Worked Problems on a Small Binder for an Rpn Family Nuclease

One arginine stands out at this site: a positive charge in a strand, with a tyrosine and several greasy residues for neighbors. The protein that carries it is the target, an Rpn family recombination-promoting nuclease/putative transposase from Cyanophyceae. The binder is a 75-residue minibinder.

Target sequence: MLSVSSQEHGEFLVLNEMQLRYNTEMPLRMGAYAALAEEKYKKPVYPVLINILEPSTPTEIVNCYESEFLNLRAYQDYRVINLWEIEAQTVFQQPLPSLLPFVPILKGGGEEATVRQALQLLREDEQLLELENLLAFFATFVLTYSRRCPYGTTRDSSVWETLTAV

Starting binder sequence: DDFILVIISVNLTPGTETEQEIGDVKVKVKVEKSGDDKVKVKAEIEVKGEIWNVTQEVSKYKKFPFFPIIIFIAN

Folding the sequences together gives this model.
């Protein structure tokens, strides 16, 4: 949860909900989380859903919760960020060094040379060096299907859970 | 309603202060102790002449102290 203020918009909350994979219950959850946050903190809430890994089967990812029951309606829209839709080269070009661990799962980032480029950049910056394990974790979802990931990792979700414990 | 993703890698050591300018985005970050086991990350983000003040509280018990992702929406 981010507390945000600006001259134009005043004080509000940004609700960043990060999911390793999209779940079809997420529209309802986003509606629930936004309402609970607004009730608790008495501030407007700007909900953002962040999906990390692309679904393994074709899946519609919606940007709102809606329901209608006996002519009563509920509605909550939110922003959706799908990391696999972000161009991997953007991470190198802007640059976005905090996204380097995600490069393997970004658009066009699953190639071995691109993953090695991200790893090299992490190793060159002492502040980023400890993120190698997160890079290796995400690389297992791409490189493992063609051959063993050379960075010696498995799909251990404890790395992701440690990152998202906020 | 244009969307600009602003992501910041932050060293969670209390007293950390950084400034960065990338294209049209200017970011100032300060990290402060917040109670016994938490830090407060304060960011001032300037995009297209608008200043956003962002605060996030993060637990020190994370295995990755360098990686709070601040995801911010600016138009």
């Amino acid at each position: 949860m981010l507390s945000v203020s600006s001259q134009e918009h005043g004080e509000f909350l940004v609700l960043n909900e990060m999911q390793l994979r999209y779940n079809t219950e997420m529209p309802l959850r986003m509606g629930a989380y936004a309402a609970l946050a607004e009730e608790k903190y008495k501030k407007p809430v700007y909900p953002v859903l962040i999906n990390i890994l692309e679904p393994s089967t074709p899946t519609e990812i919606v940007n709102c919760y809606e329901s209608e029951f006996l002519n009563l309606r509920a509605y909550q829209d939110y922003r959706v960020i799908n990391l696999w839709e972000i161009e991997a080269q953007t991470v190198f070009q802007q640059p976005l060094p905090s996204l380097l661990p995600f490069v393997p799962i970004l658009k066009g980032g699953g190639e071995e040379a691109t993953v090695r480029q991200a790893l090299q950049l992490l190793r060159e910056d002492e502040q980023l060096l400890e993120l190698e394990n997160l890079l290796a974790f995400f690389a297992t979802f791409v490189l493992t299907y063609s051959r063993r990931c050379p960075y010696g990792t498995t799909r251990d979700s404890s790395v992701w859970e440690t990152l998202t414990a906020v | 309603d244009d969307f600009i993703l602003v992501i910041i890698s932050v060293n969670l050591t209390p007293g950390t202060e950084t400034e960065q300018e990338i294209g049209d985005v200017k970011v100032k970050v300060k990290v402060e102790k917040s109670g016994d086991d938490k830090v407060k990350v304060k960011a001032e983000i300037e995009v297209k002449g608008e200043i956003w003040n962002v605060t996030q509280e993060v637990s020190k018990y994370k295995k990755f102290p360098f990686f709070p992702i601040i995801i911010f929406i600016a138009n």

The arginine is R79 of the target, close to target residues Y46, V48, V80 and I81. Nearby lies an edge strand running from L2 through F12, where greasy residues alternate with polar ones. A third region, around Q94 to L99, offers greasy side chains beside the polar S98. Every structure here, and every gain, loss or tie, is a computational estimate and not a measurement.

In the problems below, each variant is compared with the parent sequence, meaning the best design so far. The starting binder is the first parent.

Problem. Take L5Y/W52F/F64Y. In the parent sequence, binder L5 only grazes target I81 and I86, W52 lies against S6, H9 and F12, and F64 rests on L131 and T162. Does this variant strengthen the binding of the binder to the target?

Solution. Yes, binding is predicted to be stronger, and all three substitutions enter the parent sequence. Y5 now sits firmly on I81. F52 keeps its three neighbors and adds V4, while Y64 keeps T162 but leaves L131. A plausible reason is that phenylalanine stays aromatic and greasy beside V4 and F12, though the three changes are not separated.

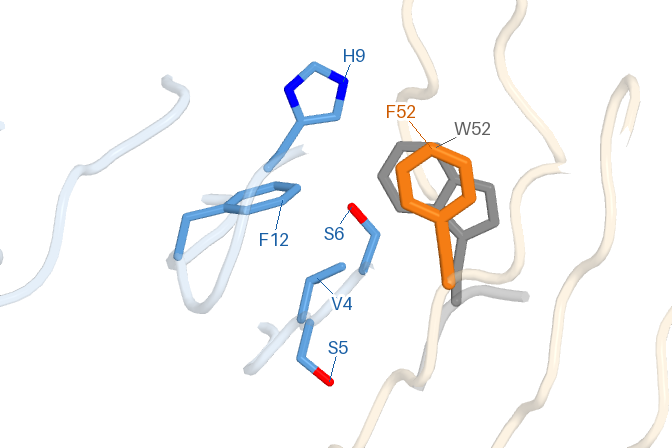
W52F in close-up, with the old side chain in gray, the new one in orange, and target residues V4, S5, S6, H9 and F12 in blue. Each close-up shows one of several predicted models, with close polar atoms joined by dashes; the text goes by what most predictions agree on, which may be fewer bonds.

Problem. Claim: the I7M/V54H variant and the parent sequence bind the target about equally. Binder I7 packs against target L99, and V54 against L2 and V4. True or false?

Solution. False; the variant is predicted to bind far worse, so the parent sequence stands. The model finds no placement it trusts for either new side chain. Histidine is more polar than valine and probably suits the greasy L2 and V4 poorly. Methionine is still greasy, so its share of the loss is unclear.

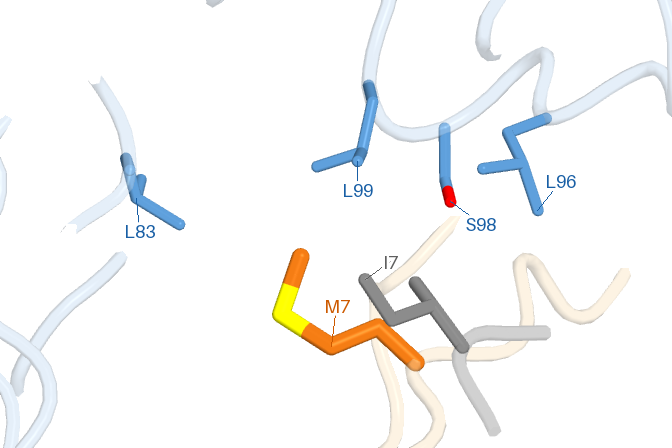
I7M laid onto the earlier design's pose, with target residues L83, L96, S98 and L99.

Problem. Before E50G/V54T goes on the order sheet: does it hurt binding to the target? Binder E50 hydrogen-bonds to S6 and to the backbone of E8, despite sitting near E8's like charge. V54 covers L2 and V4.

Solution. Yes, predicted binding suffers badly, and the parent sequence is kept. Again the model settles on no reliable pose. Glycine has no side chain with which to replace E50's contacts, which likely contributes, but V54T changes at the same time.

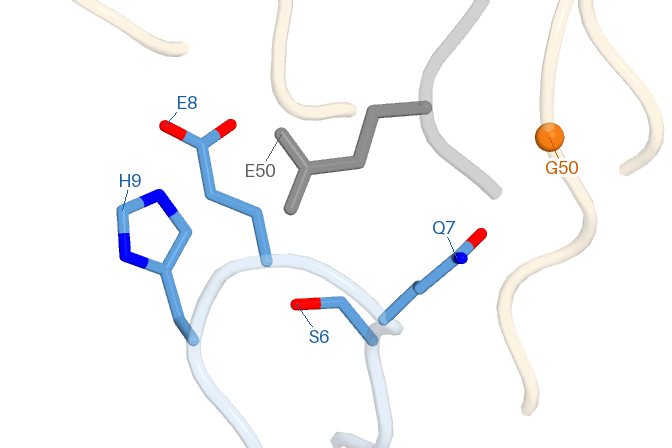
E50G in close-up, with target residues S6, Q7, E8 and H9.

Problem. Does E50D/Y64L reduce the binder's affinity for the target? E50 has the contacts just described, and binder Y64 leans on T162.

Solution. Yes, the model expects a large reduction, and neither substitution is carried forward. D50 loses the contacts with S6 but still faces the like charge of E8. L64 touches T162 and L163. Elsewhere, binder S9 loses a hydrogen bond to the backbone of S98, and F52 loses H9 and F12. Aspartate is shorter than glutamate, so it may keep the repulsion without the reach.

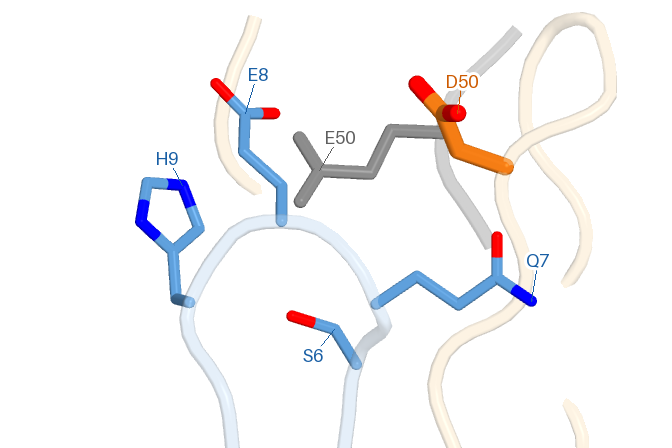
E50D in close-up, with target residues S6, Q7, E8 and H9.

Problem. Does F3Y/T55E strengthen the binding of the binder to the target? Binder F3 packs on R79 and I81, and T55 pairs backbone to backbone with S3.

Solution. Yes, it is predicted to bind better, and both substitutions join the parent sequence. Y3 stays on R79 but gives up I81. E55 keeps the backbone pairing, and the backbone of I7 gains a hydrogen bond to Q94. An aromatic ring suits a neighboring arginine, but F3 already had one, so the contacts explain the gain only partly.

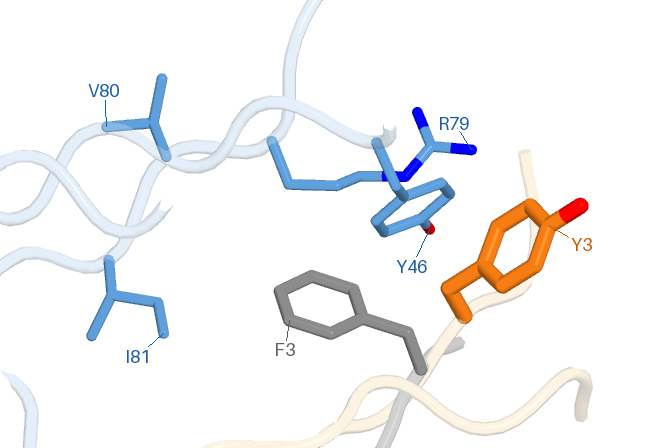
F3Y in close-up, with target residues Y46, R79, V80 and I81.

Problem. Claim: the S9Q/V58F/F66Y/I73V variant and the parent sequence bind the target about equally. Binder S9 packs on L96 and hydrogen-bonds to S98, both side chain and backbone. F66 packs on P97, S98, Q127 and L128, while V58 and I73 have no steady contact. True or false?

Solution. False; the variant is predicted to bind better, and all four substitutions are carried forward. The pose shifts. Q9 keeps both hydrogen bonds to S98 and packs on P97, and V73 now packs on Y46, V48 and R79. F58 and Y66 have no steady contact. Y3 gains a hydrogen bond to the backbone of V80, Y5 reaches I86, and E50 bonds to H9, while binder N11 and T13 lose their bonds to Q127. Glutamine is longer than serine yet still polar, which fits the retained bonds, but no single change can claim the gain.

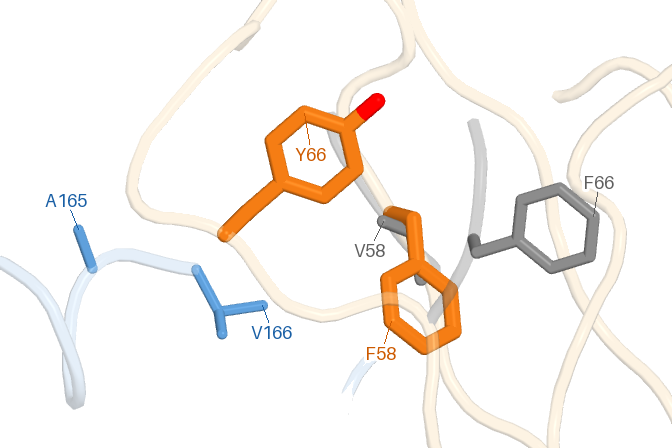
F66Y and V58F, with the old binder laid onto the new pose and target residues A165 and V166.

Problem. Before Y3H/Q9K goes on the order sheet: does it hurt binding to the target? Y3 packs on R79 and bonds to the backbone of V80, and Q9 holds S98 and P97.

Solution. Yes, binding is predicted to suffer greatly, and the parent sequence is unchanged. H3 bonds to Y46 and R79, but the link to V80 is gone. K9 abandons S98 and P97 for Q127, and the pose shifts. Losing the paired bonds to S98 is a likely cost, though H3 may share the blame.

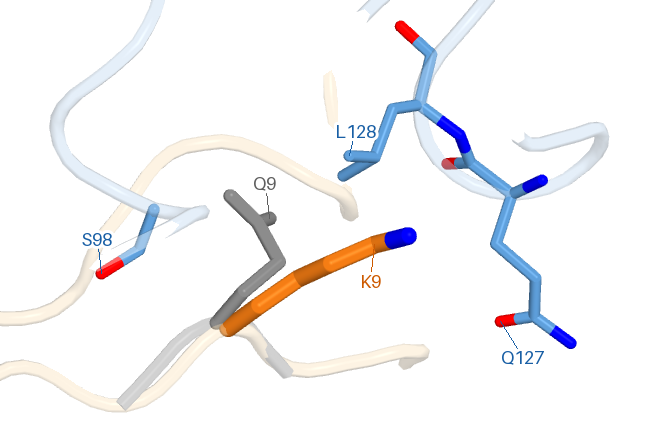
Q9K, with the old binder laid onto the new pose and target residues S98, Q127 and L128.

Problem. Does I7S/P68Q/V73L reduce the binder's affinity for the target? I7 packs on L96 and L99 and its backbone bonds to Q94. P68 just brushes S98, and V73 packs on Y46, V48 and R79.

Solution. Yes, a large reduction is predicted, and the variant is set aside. S7 bonds to S98 but loses the two leucines. Q68 gains S98 and V166, L73 loses its steady contacts, and in the shifted pose Q9 loses both bonds to S98. Serine is small and polar, so it probably cannot replace isoleucine's greasy contact.

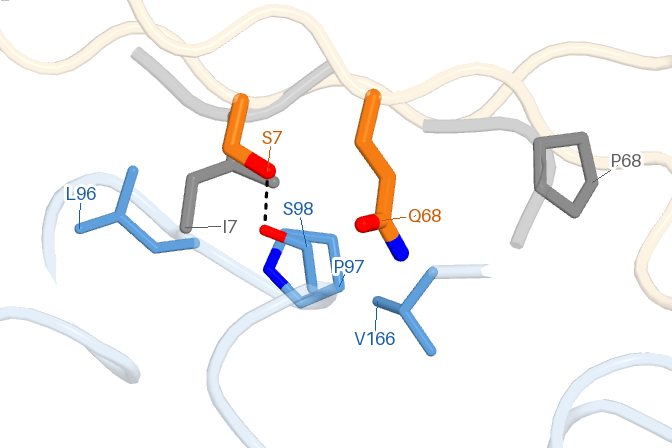
I7S and P68Q, with the old binder laid onto the new pose and target residues L96, P97, S98 and V166.

Problem. Does I7V/I51M/F52Q/P65L strengthen the binding of the binder to the target? I7 has the contacts above, and F52 packs on V4, S6 and F12. I51 lightly meets S5 and S6, and P65 lightly meets L163.

Solution. No, predicted binding gets much weaker, and the parent sequence remains. None of the four new residues has a trustworthy placement. Glutamine is polar and lacks the ring that met F12, a likely problem, but three other changes travel with it.

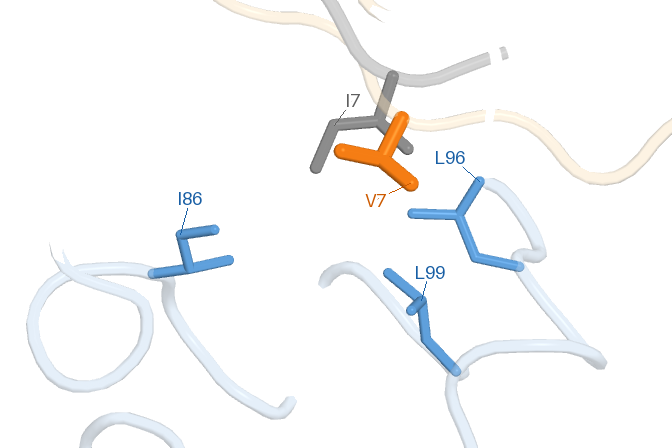
I7V laid onto the earlier design's pose, with target residues I86, L96 and L99.

Problem. Claim: the D1E/Q20I/F52L variant and the parent sequence bind the target about equally. Binder D1 grazes R79, Q20 grazes Q94, and F52 packs on V4, S6 and F12. True or false?

Solution. False; the variant is predicted to bind far worse and is not adopted. L52 keeps only S6. E50 loses its packing on S6 and its bond to H9, E1 still grazes R79, and I20 has no steady contact. Leucine is greasy but not aromatic, which may be why V4 and F12 are lost.

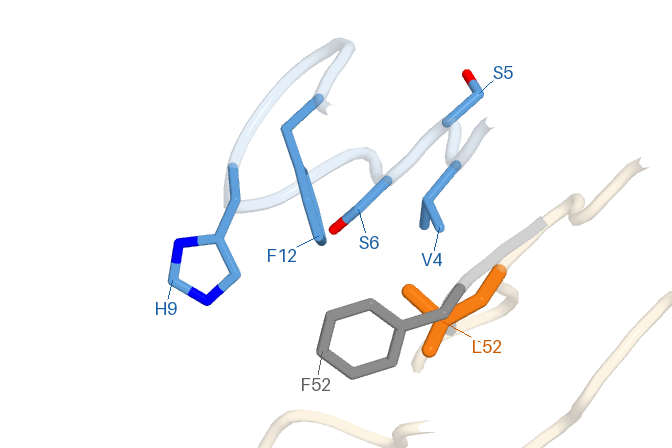
F52L in close-up, with target residues V4, S5, S6, H9 and F12.

Problem. Before D1N/Q9V/K62W/Y64H goes on the order sheet: does it hurt binding to the target? Q9 bonds to S98 and packs on P97, Y64 packs on L131, D1 grazes R79, and K62 grazes V166.

Solution. Yes, the predicted harm is large, and the parent sequence holds. V9 packs on S98 and L131 without hydrogen bonds, H64 moves to T162, and N1 and W62 have no steady contact. The pose shifts, and Y3 loses its bond to V80. Valine's side chain cannot hydrogen-bond, so S98 probably goes unsatisfied.

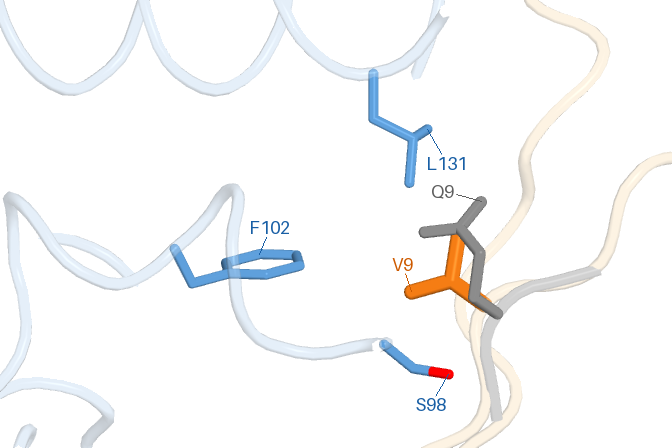
Q9V, with the old binder laid onto the new pose and target residues S98, F102 and L131.

Problem. Does Y5M/I71Y reduce the binder's affinity for the target? Y5 packs on I81 and I86. I71 packs on I50, and its backbone bonds to N16.

Solution. Yes, a large reduction is predicted, and both substitutions are dropped. M5 keeps I81 but loses I86, and Y71 has no steady contact. The backbone of I70 takes over the bond to N16 as the pose shifts. Tyrosine is bulkier and more polar than isoleucine, perhaps a poor match for I50.

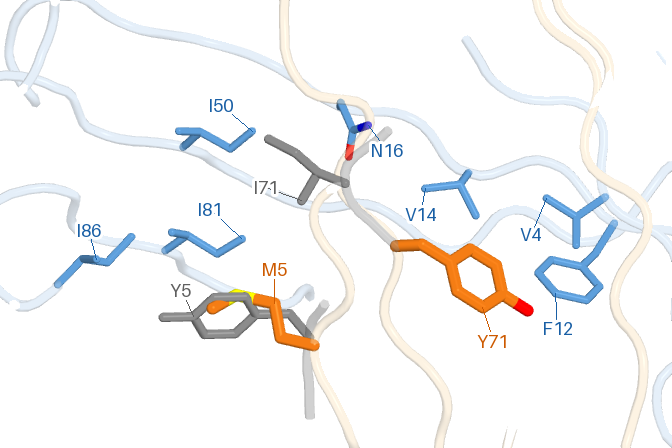
I71Y and Y5M in close-up, with target residues V4, F12, V14, N16, I50, I81 and I86.

Problem. Does I22Q/F52L/N53H/P68L strengthen the binding of the binder to the target? I22 packs on Q94, F52 on V4, S6 and F12, N53 pairs backbone to backbone with S5, and P68 grazes S98.

Solution. No, predicted binding is much weaker, and the parent sequence is retained. L52 again keeps only S6. Q22 barely meets Q94, H53 keeps the backbone pairing, and L68 gains L99. The lost contacts with V4 and F12 are a likely factor, but not an isolated one.

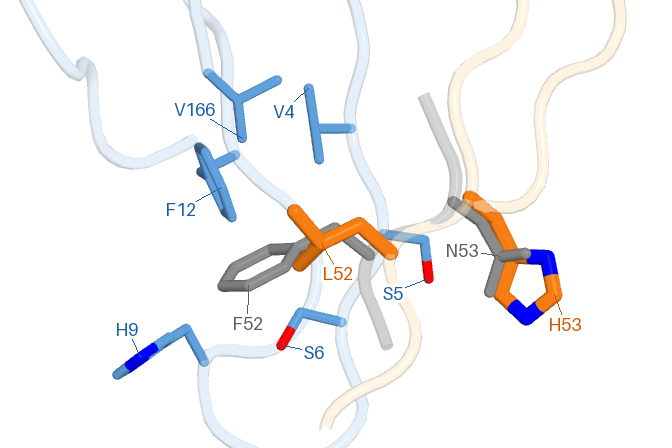
F52L and N53H in close-up, with target residues V4, S5, S6, H9, F12 and V166.

Problem. Claim: the E55D/P68E/I70L variant and the parent sequence bind the target about equally. E55 pairs through its backbone with S3, P68 grazes S98, and I70 packs on L2. True or false?

Solution. False; the variant is predicted to bind worse, though the drop is smaller than many before it. It is not carried forward. D55 keeps its pairing, E68 grazes V166, L70 only lightly meets L2, and Q9 gains L96. These small shifts do not really explain the result.

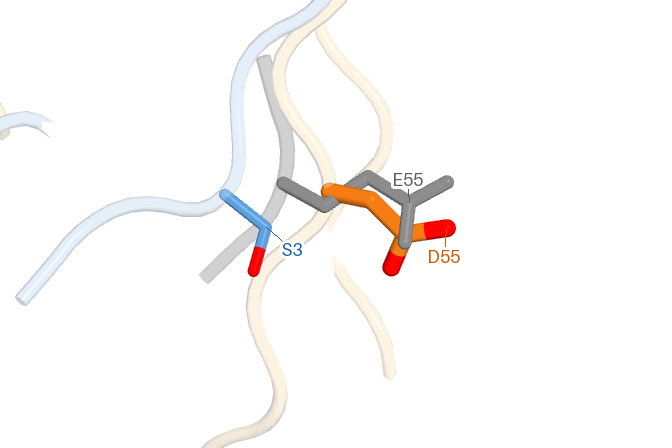
E55D in close-up, with target residue S3.

Problem. Before Y3E/Y5F/E55I/V73W goes on the order sheet: does it hurt binding to the target? Y3 serves R79 and V80, Y5 serves I81 and I86, E55 pairs with S3, and V73 packs on Y46, V48 and R79.

Solution. Yes, binding is predicted to suffer severely, and the parent sequence stays. E3 forms a salt bridge with R79, as opposite charges should. Yet F5 loses I86, W73 hardly meets Y46, and Q9 loses both bonds to S98 in a shifted pose. I55 keeps its pairing. One good charge pair apparently does not repay the other losses.

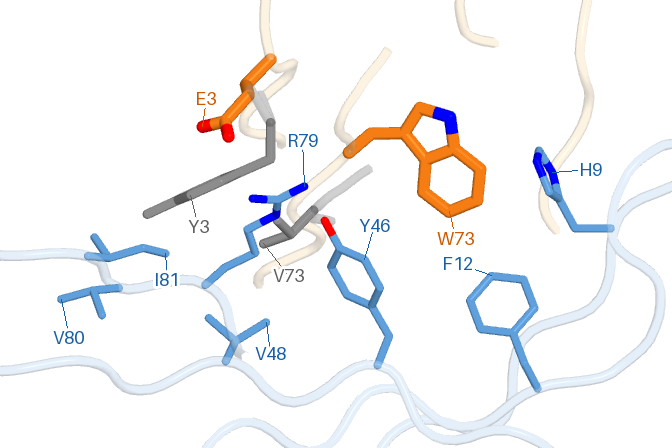
V73W and Y3E in close-up, with target residues H9, F12, Y46, V48, R79, V80 and I81.

Problem. Does E50Q/K62L/I70L/F72Y reduce the binder's affinity for the target? E50 bonds to S6 and H9 beside the like-charged E8. K62 grazes V166, I70 packs on L2, and F72 packs on V4.

Solution. Yes, the predicted reduction is large, and none of the four is kept. Q50 bonds to E8 but loses S6 and H9. L70 moves to I50 and I81, Y72 moves to Y46 and R79, and L62 grazes A165 and V166. I7 loses Q94 and L96 as the pose shifts. Neutral glutamine removes the repulsion, but that relief seems not to cover the losses.

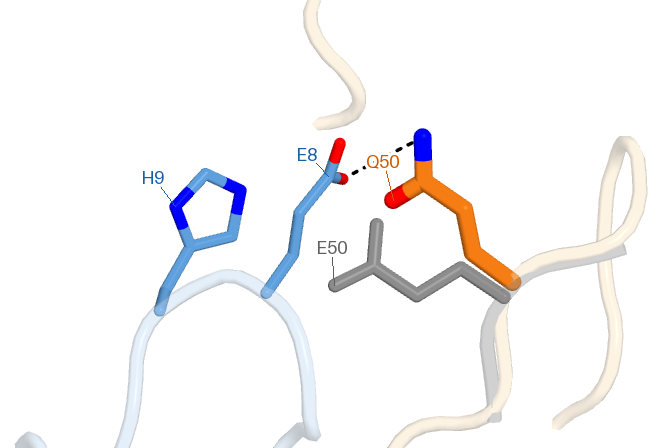
E50Q, with the old binder laid onto the new pose and target residues E8 and H9.

Problem. Does F52Y/F67Y/P68A/A74F strengthen the binding of the binder to the target? F52 packs on V4, S6 and F12, F67 on L134, P68 grazes S98, and A74 grazes Y46.

Solution. No, predicted binding gets far weaker, and the parent sequence is untouched. Y52 keeps V4 and S6 but loses F12. Y67 leaves L134 for S98, A68 grazes T162, and F74 has no steady contact. Y3 also loses R79 and V80 in the shifted pose. Tyrosine's added hydroxyl may be unwelcome near F12, though the wider shift clouds the cause.

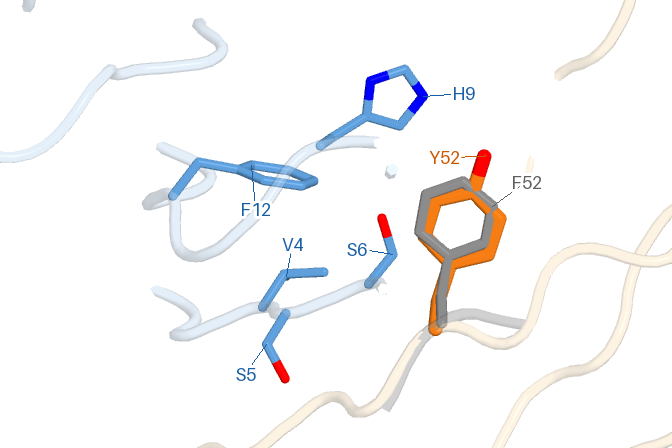
F52Y in close-up, with target residues V4, S5, S6, H9 and F12.

Problem. Claim: the I7L/Q9E/K62V variant and the parent sequence bind the target about equally. I7 packs on L96 and L99 with a backbone bond to Q94, Q9 bonds to S98 and packs on P97, and K62 grazes V166. True or false?

Solution. False; the variant is predicted to bind worse, by a moderate margin, and the parent sequence is kept. E9 retains every Q9 contact and adds L96. L7 keeps Q94 and L96 and gains I86, but loses L99, while V62 has no steady contact. Farther off, E50 loses H9 and I70 loses L2. The contacts at position 9 do not account for the drop; the distant losses may.

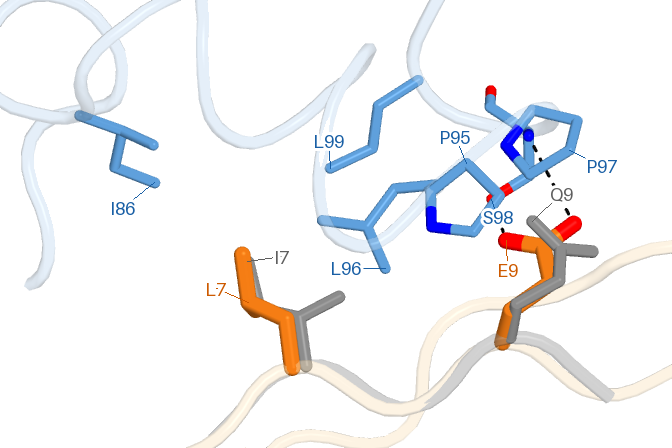
Q9E and I7L in close-up, with target residues I86, P95, L96, P97, S98 and L99.

The overall best is the parent sequence that stands at the end: the start plus L5Y/W52F/F64Y, F3Y/T55E and S9Q/V58F/F66Y/I73V. It is predicted to bind far better than the starting binder.

Final binder sequence: DDYIYVIIQVNLTPGTETEQEIGDVKVKVKVEKSGDDKVKVKAEIEVKGEIFNVEQEFSKYKKYPYFPIIIFVAN

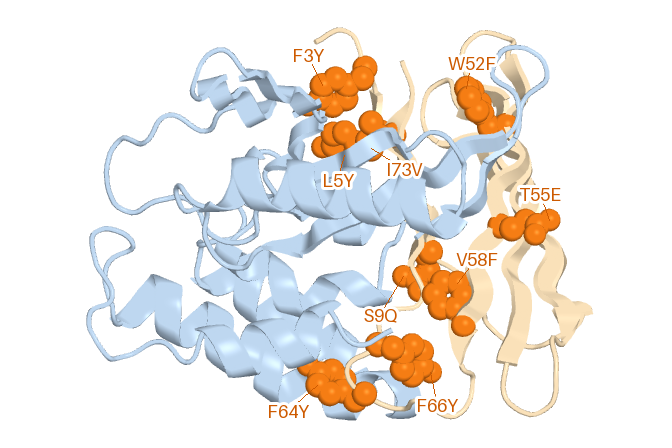
The whole final complex, with the target in pale blue, the binder in pale orange, and the side chains that differ from the start as orange spheres.

What does this target want from a binder? All the substitutions were tested in groups, so these lessons are what the predictions favor, not proven single effects. Against the target's edge strand, they favor phenylalanine at binder position 52, where it meets V4, S6 and F12; leucine, glutamine and tyrosine all appear in weaker variants. Beside it, they favor glutamate at 50, which bonds to S6 and H9 even with E8 close by, over glycine, aspartate or glutamine. A greasy valine at 54 suits L2 and V4 better than histidine or threonine seems to.

Around R79, the predictions favor tyrosine at 3, whose ring packs on the arginine while its side chain bonds to the backbone of V80. Neither histidine nor a salt-bridging glutamate does as well in its group. Tyrosine at 5 covers I81 and I86, and a compact valine at 73 fits Y46, V48 and R79 where leucine and tryptophan lose contact.

Around S98, they favor isoleucine at 7 against L96 and L99, and a polar, uncharged glutamine at 9 to bond with S98. Lysine and valine lose those bonds; glutamate keeps them, yet its variant is still weaker, for reasons left open. The things to avoid are polar side chains facing the greasy patches, and any new contact bought by giving up the S98, R79 or F12 anchors.